# Minibinder variants against a bacterial DUF3489 domain-containing protein

The target was a bacterial DUF3489 domain-containing protein.

Target sequence: MTTPQTKKQTPKTETKADMPKITKKALVQSLLEAEKGVTIEGIAKQTNWQNHTVRGHLSTMKKNNIVITSERIDGERRYFIKK

Starting binder: SKIMIIKKLKEALSEVESKKDEYIRNPKLGKKMLKIVVEILKESSNEELKKEGLVYAGGVAGQYDDYGIDNEPEKAYEALRDMLKYLIERFENN

The predicted pose of the binder on its target:
Amino acid sequence: MTTPQTKKQTPKTETKADMPKITKKALVQSLLEAEKGVTIEGIAKQTNWQNHTVRGHLSTMKKNNIVITSERIDGERRYFIKK
Amino acid sequence: SKIMIIKKLKEALSEVESKKDEYIRNPKLGKKMLKIVVEILKESSNEELKKEGLVYAGGVAGQYDDYGIDNEPEKAYEALRDMLKYLIERFENN
Repeated sequence: MTTPQTKKQTPKTETKADMPKITKKALVQSLLEAEKGVTIEGIAKQTNWQNHTVRGHLSTMKKNNIVITSERIDGERRYFIKK
Repeated sequence: SKIMIIKKLKEALSEVESKKDEYIRNPKLGKKMLKIVVEILKESSNEELKKEGLVYAGGVAGQYDDYGIDNEPEKAYEALRDMLKYLIERFENN
């Protein structure tokens, strides 16, 4: 009897004292808040999203007035929220 | 309808591919096509696919911004083309 295994991720991201349900949205926020930011592929790996989904989510965050900046480092664009 | 949406997306892809050099030279043309794709997606009664497609289109708009800053219009064009191919496949399979 073979049971398909679903990849389990702990979507726990500690960004505030208030910790309701942790979503992939909260995970993306914390990755963007990291000191060196994150690449699209980095977010995709952590969320199990495709790259284009990640890019669309960042666009939605920008439309919701979250200031996301980016910088090309070693041929890769990294995205971040400056604190 | 699903059939009409697929037809319109395929017509958009055909234009984008047949006019590649024009789309690369003129990013405003790609941004205009993005608006057309958004209107096509709004015709869908499949709320999940519509939401997925609108999110993708927003990302391509962001790529036009980023690749414009880097003077890489070929990459913005490729994102537009790839989105159209992806959406056609998604609608055909759902």

Every structure and outcome described here was predicted, and none was measured.

## Step 1: Asp66→Tyr

In terms of predicted binding, Asp66→Tyr was a large setback from the starting design, which remained the template. Asp66, in the binder's third helix, had lain against target Arg77 and hydrogen-bonded to target Tyr79. With tyrosine there, the binder could not be placed reliably. A bulky neutral ring was probably a poor substitute for a small carboxylate beside a positively charged arginine.

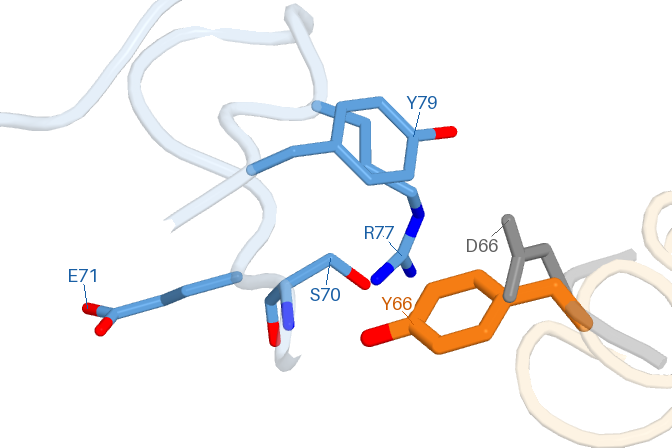
Asp66→Tyr is laid onto the earlier pose, with the old side chain gray, the new one orange and target Ser70, Glu71, Arg77 and Tyr79 blue. Throughout, dashed lines are the polar contacts of just the one model drawn; only those that persist from model to model count as bonds in the text.

## Step 2: Val55→Leu

Modelled binding strength for the Val55→Leu variant was far higher than for the template. Valine, also in the third helix, had contacted target Gly56, whereas leucine reached His57 as well. Glycine leaves a helix surface exposed, and the longer hydrophobic side chain plausibly covered it better. This variant became the template.

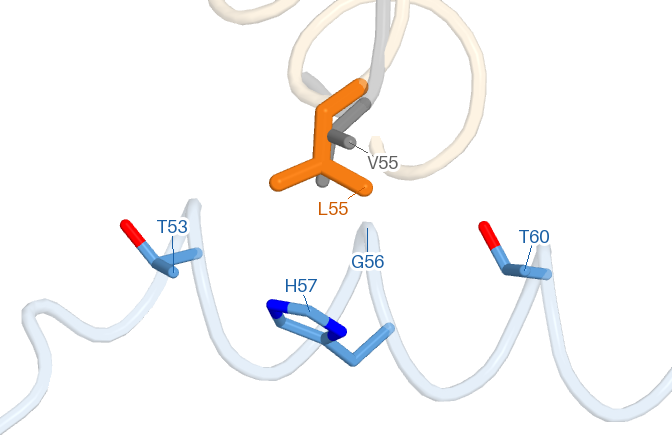
Val55→Leu is shown with target Thr53, Gly56, His57 and Thr60.

## Step 3: Lys85→Arg

Engineered into the template, Lys85→Arg was predicted to leave binding about the same. Neither side chain made lasting contact with the target from this position in the fourth helix, and the exchange preserved the positive charge. The template kept Lys85.

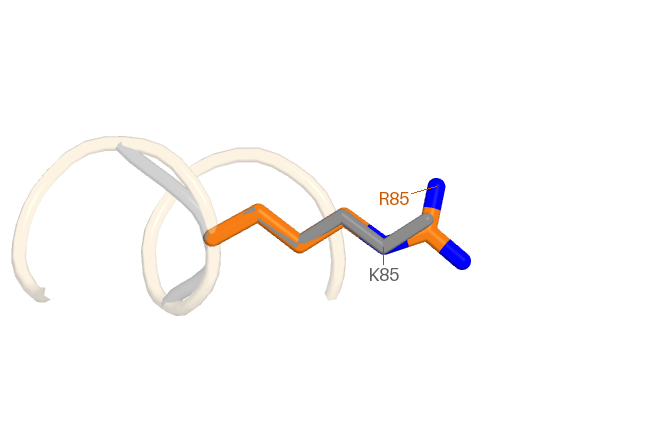
Lys85→Arg is shown with the old binder laid onto the new pose and no target residue near enough to draw.

## Step 4: Leu55→Phe, Asp65→Glu and Tyr67→Ser

Leu55→Phe, Asp65→Glu and Tyr67→Ser were assessed together, and the computed verdict was a gain. Phenylalanine retained the contacts with target Gly56 and His57 and added Thr53, suggesting that its flat ring covered more of the target helix. Binder position 65 had no persistent partner before or after, and serine gave up Tyr67's marginal contact with target Arg55.

Elsewhere, target Arg55 gained a hydrogen bond from binder Gln63 and a salt bridge with binder Asp66, while binder Tyr86 lost contact with target His52. This step alone could not divide the credit among the mutations. All three were carried into the new template.

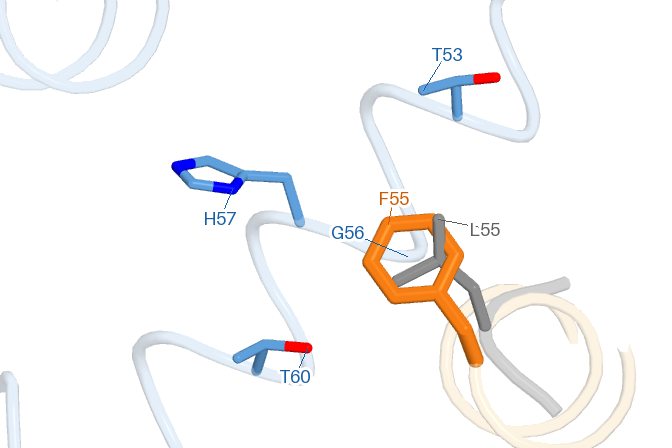
Leu55→Phe is shown beside target Thr53, Gly56, His57 and Thr60.

## Step 5: Tyr56→Thr

For predicted binding, Tyr56→Thr was a long way backward from the template. The binder's tyrosine had rested against target His52, which threonine only grazed. A short, branched side chain presumably could not replace the reach and surface of the ring. Binder Tyr86 regained its contact with that histidine without making up the loss, and Tyr56 stayed.

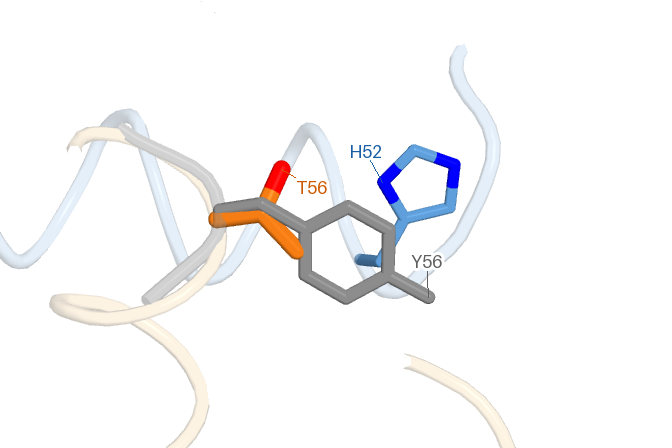
Tyr56→Thr is shown with target His52.

## Step 6: Phe55→Gln, Gly58→Asn and Gly59→Ile

Expected binding strength with Phe55→Gln, Gly58→Asn and Gly59→Ile was far lower than for the template, and the binder sat differently. Its residue 55 left target Thr53, Gly56 and His57 for Ser59 and Lys62. Binder Asn58 brushed target Lys62, and binder Ile59 pressed against target Arg55 and Leu58, whereas the two glycines had only skimmed the helix. Losing the ring, adding bulk or both may have displaced the binder. None of the mutations was kept.

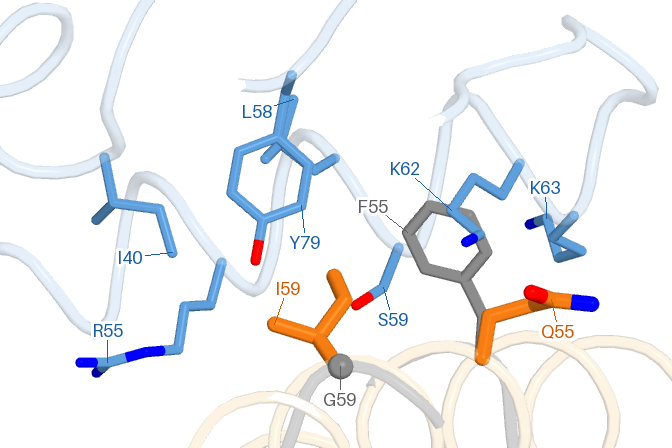
Phe55→Gln and Gly59→Ile are shown near target Arg55, Leu58, Ser59 and Lys62, with the old binder laid onto the new pose.

## Step 7: Asp66→Arg

Introduced into the template, Asp66→Arg greatly loosened predicted binding. By now the aspartate formed a salt bridge with target Arg55, lay against Arg77 and Tyr79, and hydrogen-bonded to that tyrosine. The variant gave no dependable complex, plausibly because it put a positive charge beside two target arginines. Like step 1, this pointed to a need for a compact acid, and Asp66 was retained.

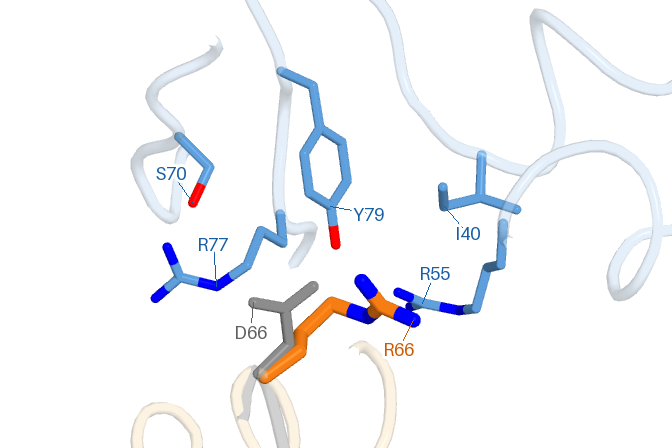
Asp66→Arg is laid onto the earlier pose near target Arg55, Arg77 and Tyr79.

## Step 8: Asp70→Gln

The computed verdict on Asp70→Gln was a heavy loss. Asp70, late in the binder's third helix, had formed salt bridges with target Arg72 and Arg77, both on strands. Glutamine can make hydrogen bonds but carries no charge, which may explain why the binder's placement became uncertain. The template was unchanged.

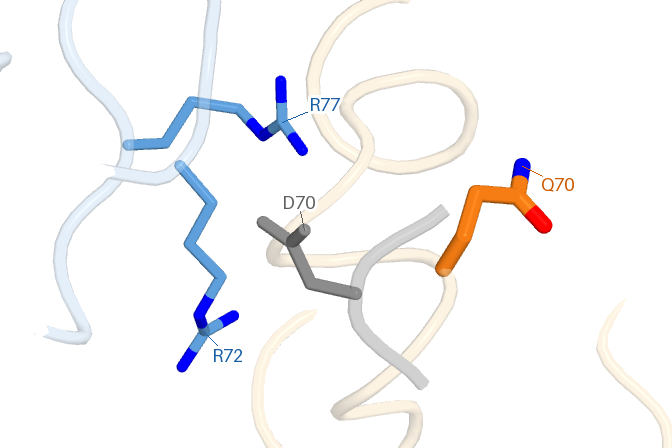
Asp70→Gln is laid onto the earlier pose beside target Arg72 and Arg77.

## Step 9: Asp70→Ala

In terms of modelled binding, Asp70→Ala fell far behind the template and was dropped. Alanine offered nothing to pair with target Arg72 and Arg77, and no trustworthy arrangement emerged. Since a small side chain and a longer polar one both fared badly, the missing carboxylate was a likelier cause than crowding.

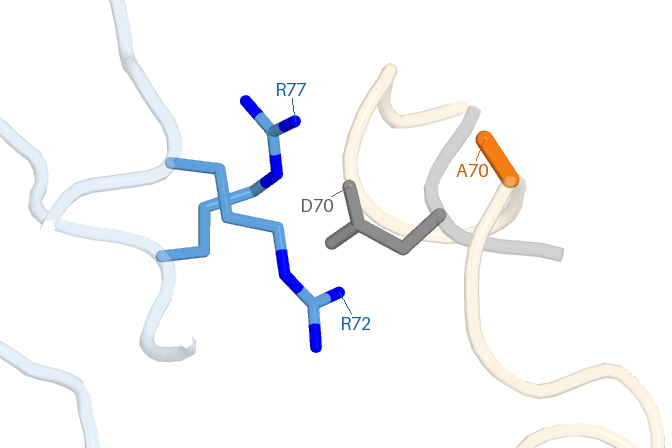
Asp70→Ala is overlaid on the earlier pose with target Arg72 and Arg77.

## Step 10: Gly59→Asn

Predicted binding for the Gly59→Asn variant was much weaker than for the template. The binder's glycine had sat in faint contact with target Arg55, Gly56 and Ser59, and the variant had no well-defined position on the target. The two helices probably approached too closely here to admit asparagine, so a residue with little contact could still matter by leaving room. Gly59 stayed.

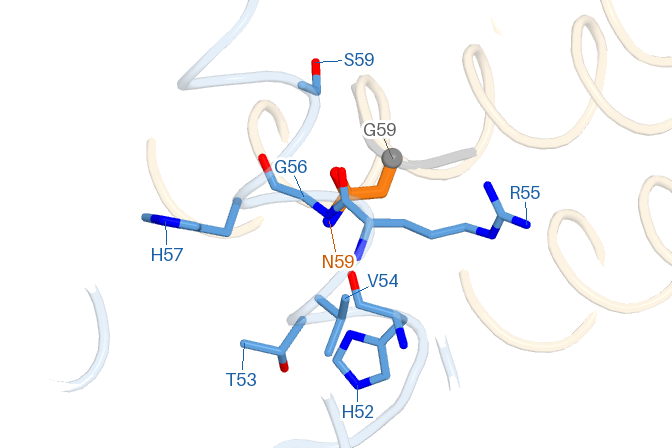
Gly59→Asn is laid onto the earlier pose near target residues including Arg55, Gly56 and Ser59.

## Step 11: Phe55→Leu

Built into the template, Phe55→Leu was predicted to loosen binding. Leucine still met target Gly56 and His57 but no longer reached Thr53, and a new salt bridge between binder Glu65 and target Lys62 did not compensate. Because the binder's Glu65 and Ser67 remained, this reversal isolated position 55 and supported a contribution from the ring in step 4. Phe55 was kept.

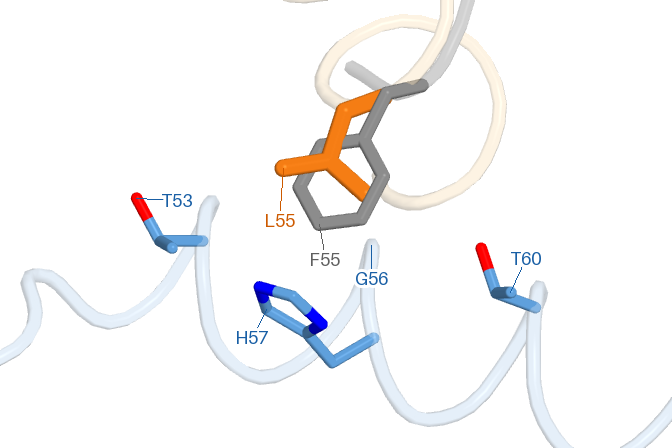
Phe55→Leu is shown with target Thr53, Gly56, His57 and Thr60.

## Step 12: Gly58→Ala

For Gly58→Ala, the computed verdict was neutral. The binder's glycine had only grazed target Ser59, while alanine engaged it through a backbone hydrogen bond. There was apparently room for a methyl group, but the added bond brought no clear benefit. The template retained Gly58.

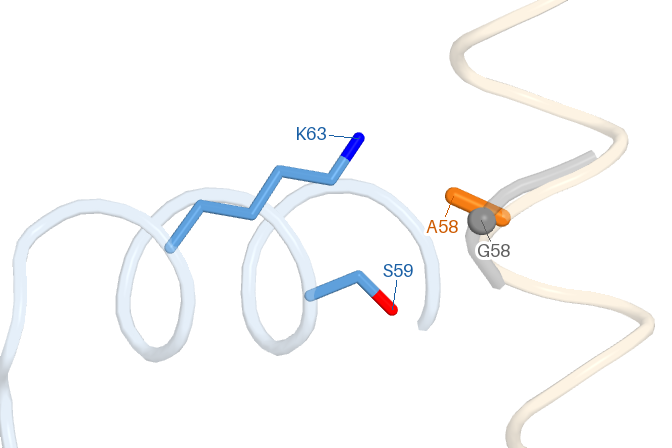
Gly58→Ala is shown with target Ser59 and Lys63.

## Step 13: Glu72→Ile

In predicted binding, Glu72→Ile was a major retreat from the template. Glu72, in the loop after the binder's third helix, had formed a salt bridge with target Arg72. Hydrophobic isoleucine could not supply that pairing, and the complex was no longer reliably defined. The charge seemed to matter even in a loop, and Glu72 stayed.

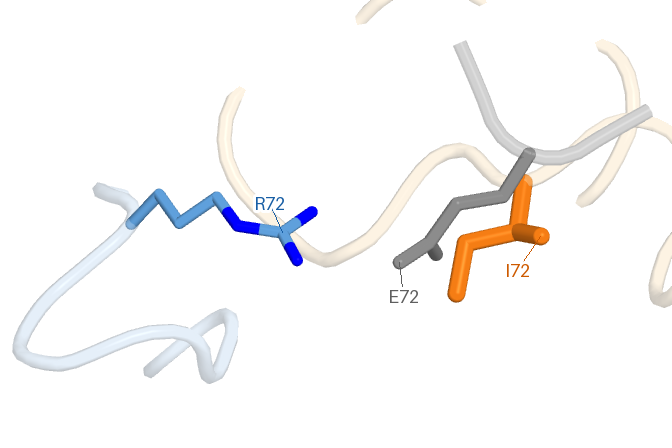
Glu72→Ile is laid onto the earlier pose beside target Arg72.

## Step 14: Phe55→Val, Gln63→Ile and Asp70→Leu

Computed binding strength with Phe55→Val, Gln63→Ile and Asp70→Leu was far below the template's, with no credible placement. The mutations removed the ring that covered target Thr53, Gly56 and His57, the amide that bonded to target Arg55, and the acid that paired with target Arg72 and Arg77. Losing Asp70 alone had already been very costly, so the role of Gln63 could not be read from this result. The variant was discarded.

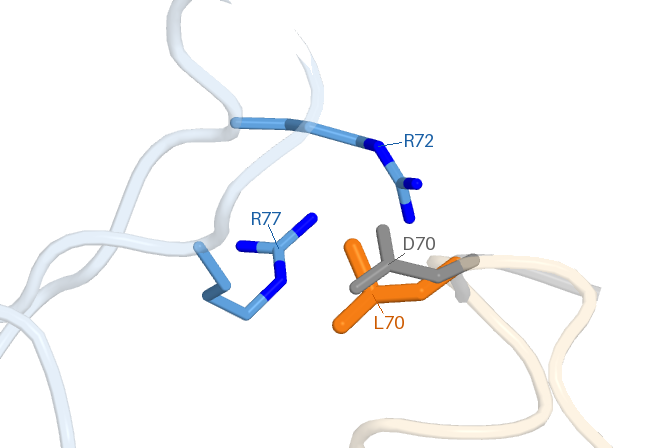
Asp70→Leu is laid onto the earlier pose with target Arg72 and Arg77.

## Step 15: Gly59→Tyr, Gln63→Ser and Ile69→Thr

Engineered into the template together, Gly59→Tyr, Gln63→Ser and Ile69→Thr sharply weakened predicted binding and left the binder's position unresolved. Tyrosine put a large ring where asparagine had already been poorly tolerated. Serine may have been too short to keep glutamine's hydrogen bond to target Arg55, while the isoleucine had made only glancing contact with target Arg77. Crowding at binder position 59 was a plausible cause, though not an isolated one. Nothing was carried forward.

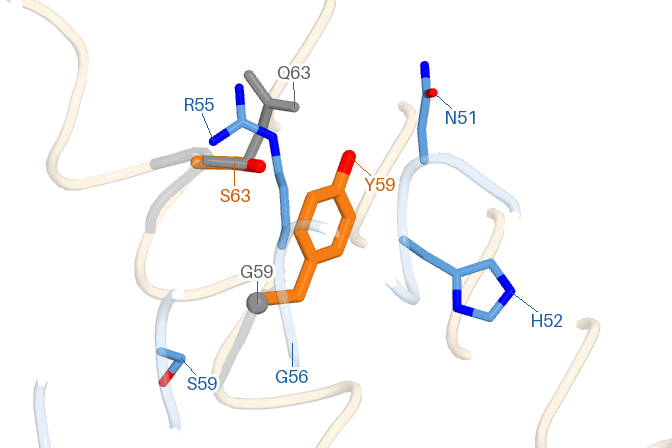
Gly59→Tyr and Gln63→Ser are laid onto the earlier pose near target His52, Arg55, Gly56 and Ser59.

## Step 16: Phe55→Trp, Gln63→Leu and Glu72→Tyr

Phe55→Trp, Gln63→Leu and Glu72→Tyr were evaluated as a set, and the predicted verdict was a severe loss. No reliable binding geometry emerged. Leucine could not reproduce the side-chain hydrogen bond to target Arg55, nor tyrosine the salt bridge to target Arg72. Those changes obscured whether tryptophan alone could fit over target Thr53, Gly56 and His57. The template stood.

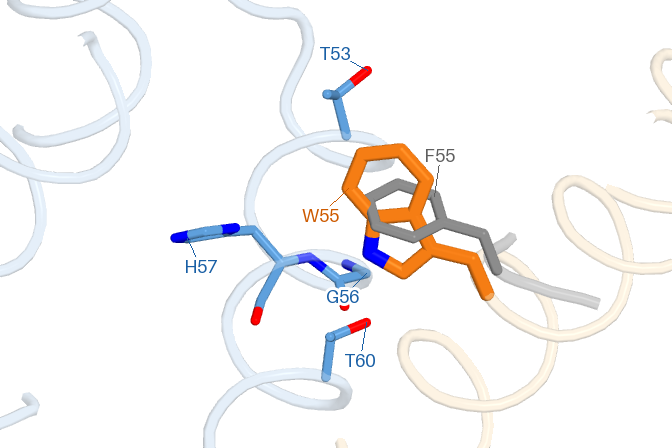
Phe55→Trp is shown with target Thr53, Gly56, His57 and Thr60.

## Step 17: Tyr56→Asn, Gly58→Ser and Gly59→Gln

In terms of expected binding, Tyr56→Asn, Gly58→Ser and Gly59→Gln were together far worse than the template. The binder adopted another pose, in which its residue 56 traded contact with target His52 for a hydrogen bond to target Ser59, and its Ser58 had no regular partner. Binder Gln59 hydrogen-bonded to target Ser59 and the backbone of Arg55, and leaned against target Arg55, Leu58 and Tyr79. These new contacts apparently did not make up for the original fit, and the mutations were dropped.

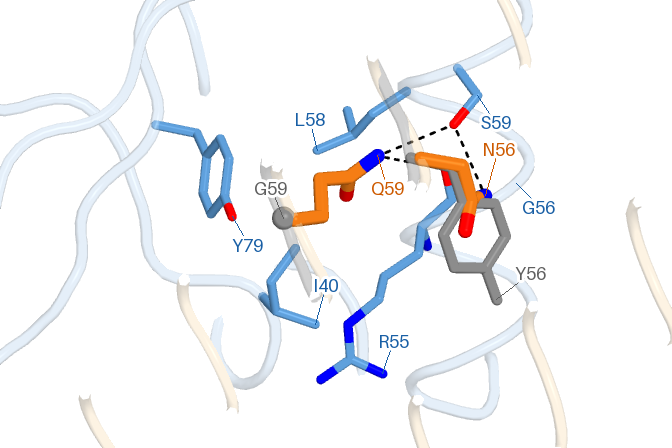
Gly59→Gln and Tyr56→Asn are shown near target Arg55, Leu58, Ser59 and Tyr79, with the old binder laid onto the new pose.

## Step 18: Phe55→Met, Asp70→Pro and Glu72→Arg

Modelled binding with Phe55→Met, Asp70→Pro and Glu72→Arg was far weaker than for the template, and the binder could not be positioned with confidence. Flexible methionine replaced the ring on the target helix, and both acids that had paired with target Arg72 were gone. Proline may also have distorted the binder's helix, and the new arginine may have repelled the target's. These effects could not be separated, and none of the mutations was kept.

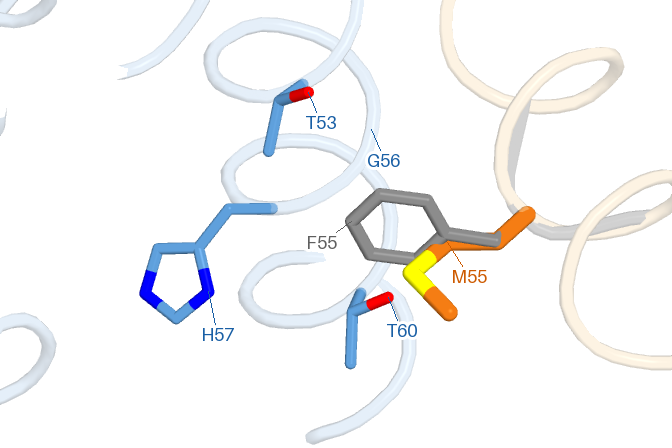
Phe55→Met is laid onto the earlier pose with target Thr53, Gly56, His57 and Thr60.

## The resulting design: Val55→Phe, Asp65→Glu and Tyr67→Ser

The best design overall was the template from step 4, which was predicted to bind far better than the start.

Final binder: SKIMIIKKLKEALSEVESKKDEYIRNPKLGKKMLKIVVEILKESSNEELKKEGLFYAGGVAGQYEDSGIDNEPEKAYEALRDMLKYLIERFENN

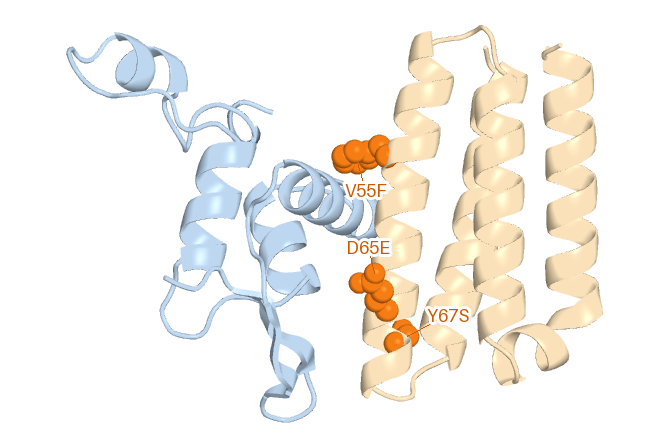
The whole final complex is shown with the target pale blue, the binder pale orange and the side chains that differ from the start as orange spheres.

## What the predictions favored

Against the target's helix, the predictions favored aromatic side chains at binder positions 55 and 56. At 55, phenylalanine outranked leucine, which outranked valine, in step with their coverage of target Thr53, Gly56 and His57. At 56, tyrosine suited target His52 far better than threonine did. Binder position 59 was best left as glycine, while 58 tolerated alanine.

Against the target's arginines, they favored acids: binder Asp66 by target Arg55, Arg77 and Tyr79, binder Asp70 by target Arg72 and Arg77, and binder Glu72 by target Arg72. Binder Gln63 added a hydrogen bond to target Arg55, although it was never tested alone, and neither were the binder's Glu65 and Ser67.

The changes to avoid, on these predictions, were shrinking the rings at binder positions 55 and 56, adding bulk at 59, and neutralizing or reversing the charge at 66, 70 or 72.